# Mutating a nanobody against the KH-like domain of Der

The nanobody covers a largely helical surface on the KH-like domain of the GTPase Der from Nitrosococcus oceani. Charged, polar and aromatic side chains line the helices, and an adjoining loop offers hydrophobic ones.

Target sequence: SHLPTGELNRALLAAVEKYPPPVVKGRRIKLRYAHQGGQNPPKIIIHGNQAEAVSANYRRYLINYFRNAFGLMGTPIALEFRTVK

Starting nanobody: QVQLQESGGGLVQAGGSLRLSCAASGSSISIYTMGWYRQAPGKEREFVAAITTSGRTRYRDSVKGRFTISRDNAKNTVYLQMNSLKPEDTAVYYCAAYEVIGGYLISYWGQGTQVTVSS

Structure prediction before any mutation:
Amino acid sequence: SHLPTGELNRALLAAVEKYPPPVVKGRRIKLRYAHQGGQNPPKIIIHGNQAEAVSANYRRYLINYFRNAFGLMGTPIALEFRTVK
Amino acid sequence: QVQLQESGGGLVQAGGSLRLSCAASGSSISIYTMGWYRQAPGKEREFVAAITTSGRTRYRDSVKGRFTISRDNAKNTVYLQMNSLKPEDTAVYYCAAYEVIGGYLISYWGQGTQVTVSS
């Protein structure tokens, strides 16, 4: 599947607004932007401050949010976090 | 809790068309991503089509160009128009509704409607 970057970022912002990522080690995780990193399976790469500290529960939330937002039911989605330093 | 009832299945010759309907009750479909799945005997249930609340659609590759999913929120109904049917499309077709609750993707399913395509 092809996931346009603009739609990915609108979905990321909506997901974070609905349920913000937690504070870790006294600082809030900030997920700043997303882009597609692969197609088979769809791979979404999310960049942000402390992005790699995202919990397994929050990772599941984002995967399901994207699955629902893009109609990707029954599709494996790879989600990768990259910390911006 | 939304309840889903499929209709419109039947026996059709290869090359023919059918239109499936999925009538919803108990909740408005306007809040759900809706989808169609199918299951042939002895096979796993497989994705056919989905339509989001904003109208974005997705299709299994083998049905692109032949099947069209649509929604009519005012009638609380989702449709699957199936054209150029092939024997491989023979299956029970299930309507599904999805929402995200507490970080989980929750699904609601209908009972299914049989589609049989003869060669």

Numbering is sequential along each chain and follows no antibody scheme. Of the binder's three variable loops, CDR1 meets target Asn68 and Met73, CDR2 reaches the target's N-terminal region and Phe70 to Leu72, and CDR3 lies along the helix bearing target Arg60 to Asn68. All structures and binding effects here come from computation rather than experiment. Each mutant is compared with its parent, the best design so far.

## R58Q

Arg58 in CDR2 hydrogen-bonds to target Ser1 and rests against Gly71 and Leu72. With glutamine here, the mutant ranks lower and the parent stays. No reliable pose emerges, but the shorter, neutral side chain may be unable to span these contacts.

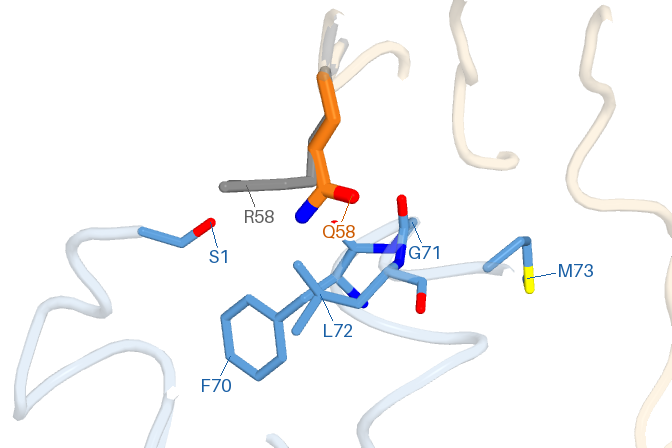
R58Q overlaid on the parent's pose near target Ser1 and Phe70 to Met73, with the old side chain gray, the new one orange and target residues blue. These views use one predicted model apiece and draw its polar contacts as dashes; the description keeps to bonds found in a majority of the models.

## G103P and Y104D

In CDR3, the Gly103 backbone hydrogen-bonds to target Asn64, while Tyr104 lies against target Arg60 and hydrogen-bonds to it. Changing them to proline and aspartate increases predicted affinity, and this mutant becomes the parent.

Pro103 keeps the backbone bond and adds packing against target Asn57, Arg60 and Tyr61, while Asp104 forms a salt bridge with Arg60. Elsewhere, binder Arg58 trades contact with target Gly71 for a hydrogen bond to Thr75. Packing, a stiffer loop and charge pairing could all contribute, so neither mutation can be credited alone.

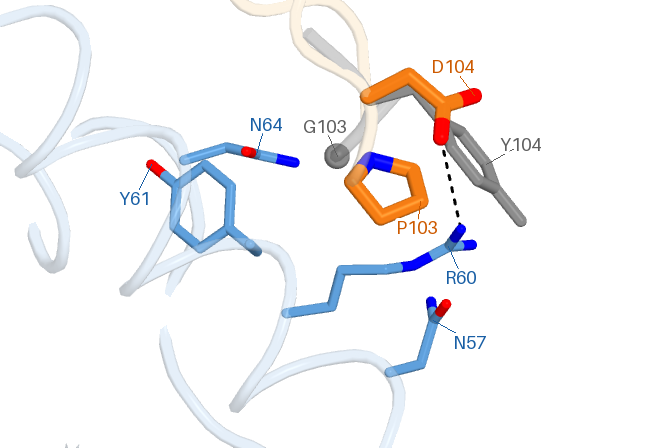
G103P and Y104D with target Asn57, Arg60, Tyr61 and Asn64.

## R56V

Arg56 in CDR2 forms a salt bridge with target Glu7, hydrogen-bonds to the His2 backbone and leans on Phe70. Valine is predicted to be deleterious. Its placement is uncertain, but a short, nonpolar side chain cannot pair with glutamate, which probably matters.

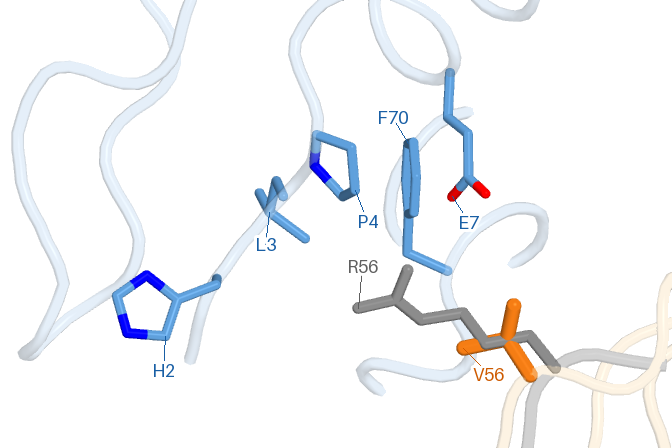
R56V with target His2, Glu7 and Phe70.

## Y98W

Tyr98 in CDR3 sits against target Met73. The predicted effect of tryptophan is positive, and the mutation is carried forward. Trp98 has the same partner, so the contacts alone do not explain the gain. A less polar side chain may suit the methionine better.

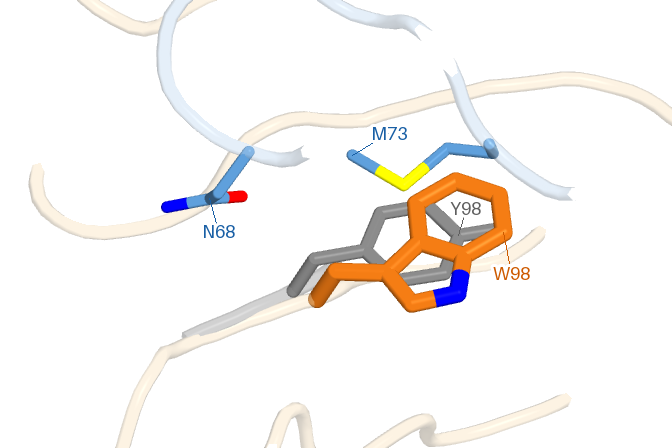
Y98W with target Asn68 and Met73.

## T33N

Thr33 in CDR1 hydrogen-bonds to both the side chain and backbone of target Asn68 and touches Met73. With asparagine, the nanobody is far less likely to bind, by the model, and has no dependable pose. Polarity alone seems insufficient: the site may need threonine's compact arrangement of hydroxyl and methyl groups.

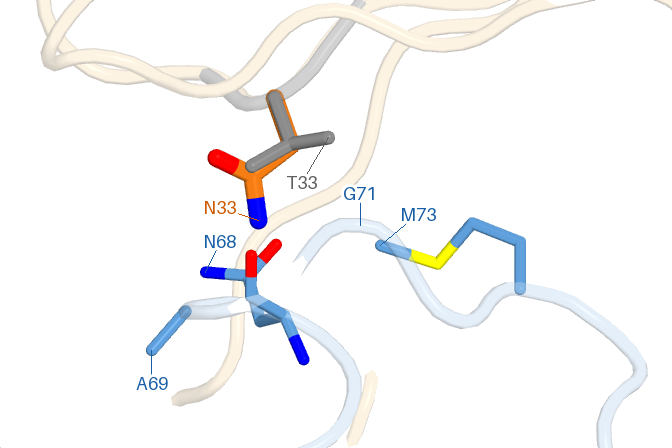
T33N overlaid on the parent's pose near target Asn68 and Met73.

## R58L and P103W

Leucine replaces binder Arg58, which contacts target Ser1, Gly71 and Leu72 in this parent. Tryptophan replaces binder Pro103, which contacts target Asn57, Arg60, Tyr61 and Asn64. Predicted affinity decreases.

Leu58 retains only target Leu72. Trp103 gains target Tyr19 and Tyr58 but loses Arg60. The lost interactions may outweigh the new ones, though the two mutations cannot be judged separately.

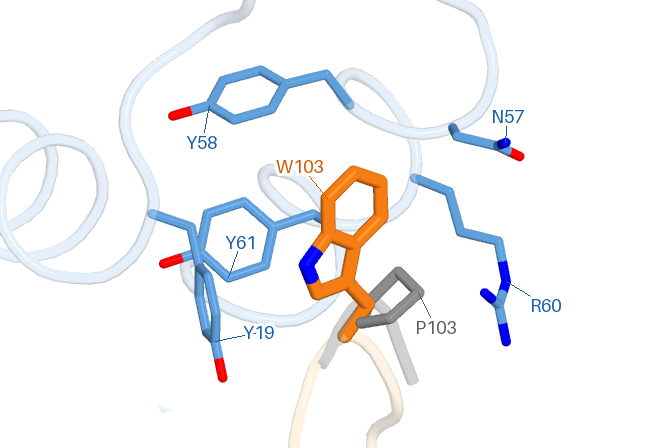
P103W with target Tyr19, Asn57, Tyr58, Arg60 and Tyr61.

## P103D

The ring of binder Pro103 fits against target Asn57, Arg60 and Tyr61. Aspartate ranks far lower, and its pose is unresolved. Despite the nearby arginine, a carboxylate is probably a poor substitute for a rigid, nonpolar ring.

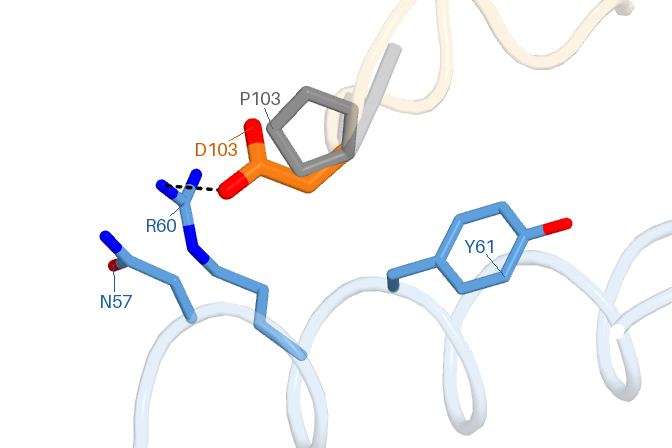
P103D with target Asn57, Arg60 and Tyr61.

## S28D

Ser28 in CDR1 makes no lasting contact with the target. Aspartate is predicted to be neutral and is not kept. Although binder Val100 gains contact with target Asn64, Asp28 itself finds no stable partner, which likely explains the indifference.

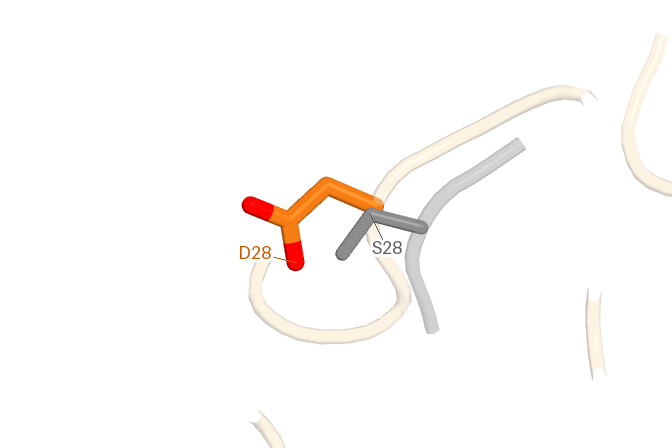
S28D, with no target residue close enough to show.

## V100T and P103E

Val100 in CDR3 touches target Tyr61 and Asn68, and its backbone hydrogen-bonds to Lys18. It becomes threonine, while binder Pro103, also against Tyr61, becomes glutamate. The predicted effect is strongly negative, with no trustworthy pose. Added polarity near this aromatic ring may be costly, consistent with P103D.

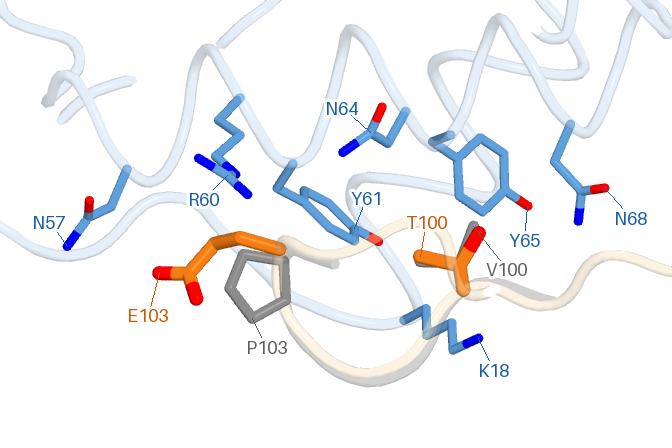
V100T and P103E with target Lys18, Arg60, Tyr61 and Asn68.

## R58K and P103G

Binder Arg58, bonded to target Ser1, becomes lysine, and binder Pro103, lying against the target helix, reverts to glycine. Predicted affinity decreases sharply, and the binding geometry is uncertain. Glycine gives up the ring's packing, and lysine may miss arginine's hydrogen bond; either could contribute.

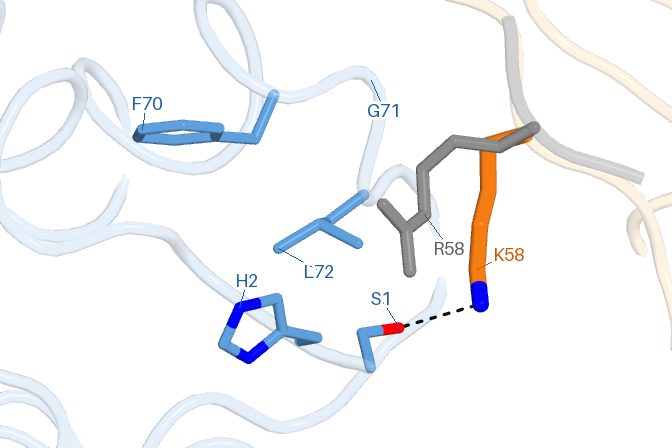
R58K with target Ser1, Gly71 and Leu72.

## R56K and L105T

Lysine replaces binder Arg56, the partner of target Glu7. Threonine replaces Leu105 in CDR3, which nestles among target Asn64, Arg67 and Asn68. The mutant ranks far lower and cannot be placed reliably. Keeping the positive charge does not protect this pair, perhaps because arginine's shape or leucine's bulk is needed.

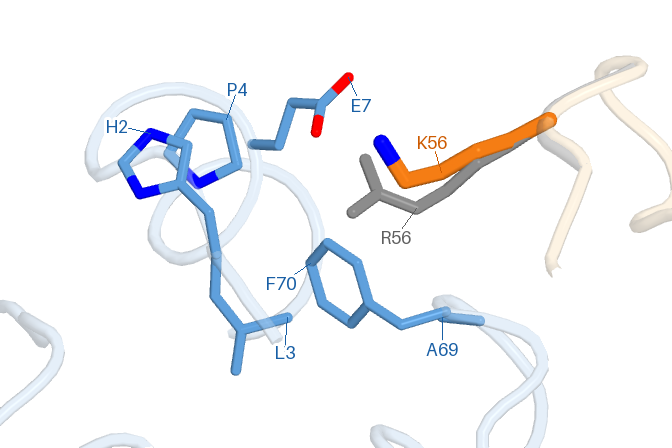
R56K overlaid on the parent's pose near target His2, Glu7 and Phe70.

## R56G

Glycine removes the binder side chain that links target His2, Glu7 and Phe70. The mutation is predicted to be deleterious. Gly56 holds no persistent contact, binder Thr52 loses target Phe70, and binder Pro103 loses target Asn57. Arginine may therefore help seat the wider interface.

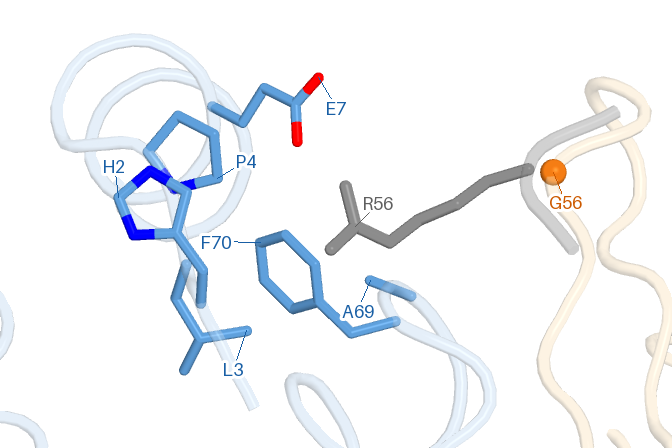
R56G with target His2, Glu7 and Phe70.

## E99K and D104S

Binder Glu99 only grazes target Asn68, whereas binder Asp104 pairs with target Arg60. With lysine and serine in their respective places, binding is much less likely, by the model. No clear pose results. Serine cannot form the salt bridge, and a more positive CDR3 may be unwelcome beside the helix's arginines.

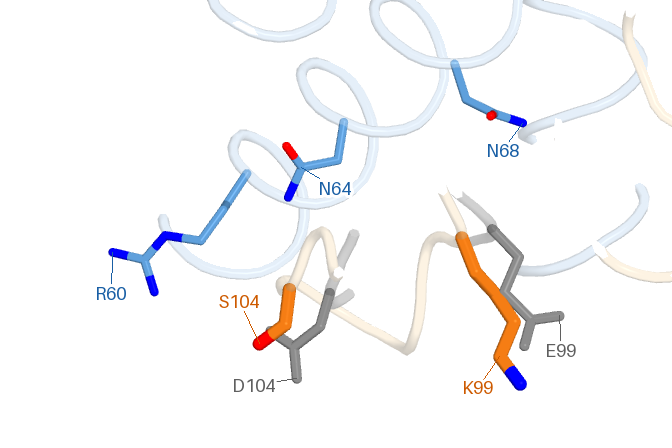
E99K and D104S with target Arg60, Asn64 and Asn68.

## R56K and R58Y

The two CDR2 arginines, which reach target Glu7 and Ser1, become lysine and tyrosine. Together the mutations have a large negative predicted effect. The pose is in doubt, but the result fits a preference for arginine's reach and hydrogen bonding in this loop.

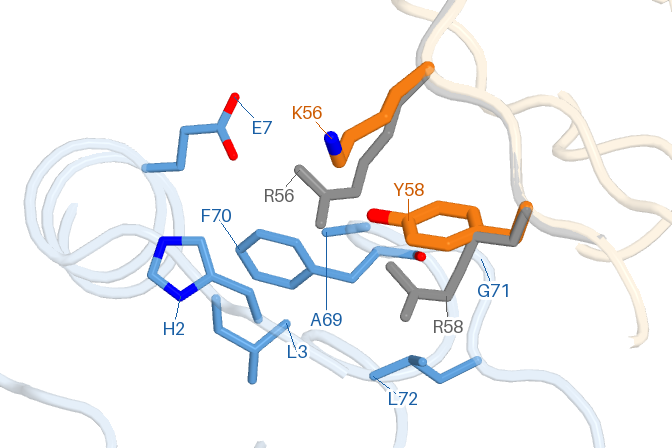
R56K and R58Y overlaid on the parent's pose near target Glu7, Phe70 and Leu72.

## W98M

Binder Trp98 rests on target Met73. Methionine leaves predicted affinity about unchanged, so tryptophan stays. Met98 keeps that contact, while binder Val100 and Leu105 add contacts with target Asn64 and Met73, respectively. Hydrophobic character appears to matter more here than an aromatic ring.

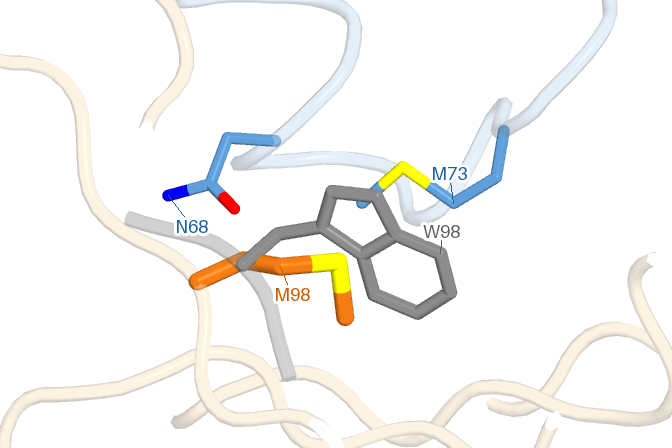
W98M with target Asn68 and Met73.

## W98K and P103D

Charged residues replace binder Trp98, against target Met73, and binder Pro103, against target Asn57, Arg60 and Tyr61. The pair is predicted to be strongly deleterious and yields no credible pose. Since P103D alone also ranks far lower, lysine's share is unknown.

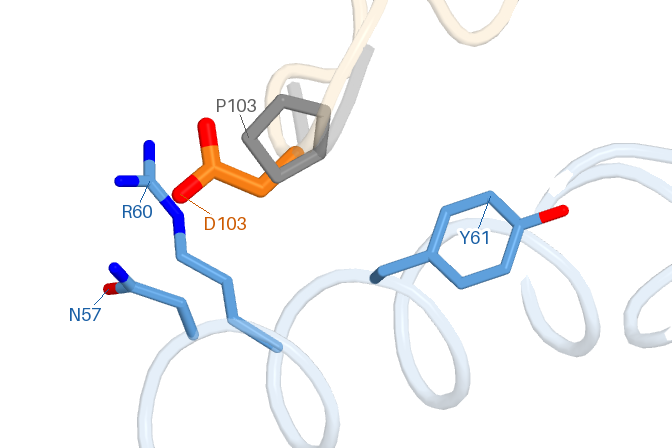
P103D in the double mutant, with target Asn57, Arg60 and Tyr61.

## G102Y

Gly102 in CDR3 makes only glancing contact with target Tyr61. With tyrosine, predicted affinity increases greatly, and the mutant becomes the parent. Tyr102 lies against target Tyr19, Asn57, Tyr58 and Tyr61, probably covering an aromatic patch that glycine leaves open. The earlier Trp103 also reaches this patch, but Tyr102 does so with the proline still in place.

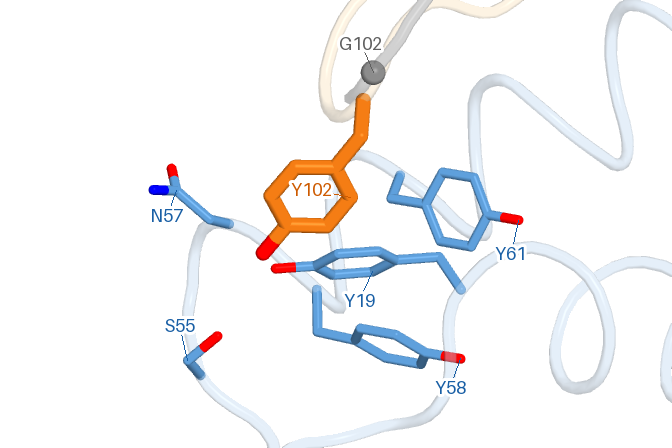
G102Y with target Tyr19, Asn57, Tyr58 and Tyr61.

## T33F and R56M

Phenylalanine replaces binder Thr33, bonded to target Asn68, and methionine replaces binder Arg56, paired with target Glu7. This mutant ranks far below its parent and has no well-defined pose. Neither new side chain can reproduce those polar interactions, and the ring may also crowd the site.

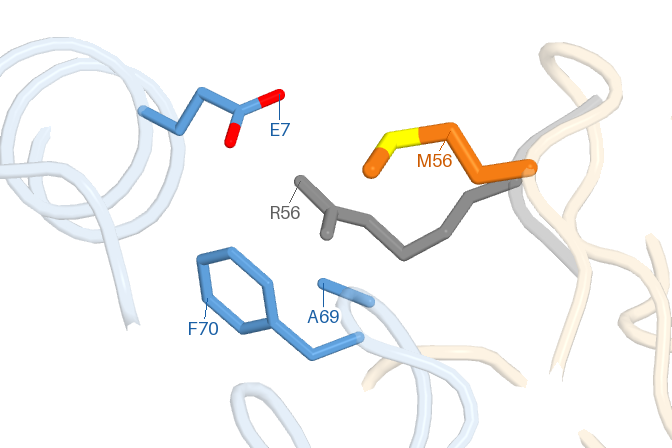
R56M overlaid on the parent's pose near target Glu7, Ala69 and Phe70.

## Y98W, G102Y, G103P and Y104D together

The best design carries these four CDR3 mutations. It ranks far higher than the starting nanobody, and its interface is predicted with confidence.

Final nanobody: QVQLQESGGGLVQAGGSLRLSCAASGSSISIYTMGWYRQAPGKEREFVAAITTSGRTRYRDSVKGRFTISRDNAKNTVYLQMNSLKPEDTAVYYCAAWEVIYPDLISYWGQGTQVTVSS

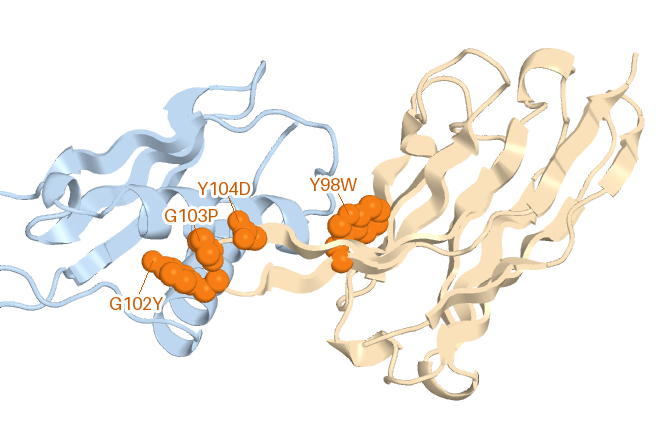
The final complex, with the target pale blue, the binder pale orange and the mutated side chains as orange spheres.

## What this target wants from a binder

In CDR3, the predictions favor tyrosine at 102 against the target's aromatic patch, and proline at 103 together with aspartate at 104 beside target Arg60. They favor a large hydrophobic side chain at 98 against target Met73, while binder Val100 and Leu105 supply nonpolar packing along the helix. In the other loops, they favor keeping Thr33 for its bonds to target Asn68, Arg56 for target Glu7 and Phe70, and Arg58 for the target loop around Leu72.

The predictions argue against enlarging binder Thr33, replacing either of those arginines, or putting an acidic residue at 103. Making CDR3 more positive also looks unfavorable, though that inference rests on a double mutant.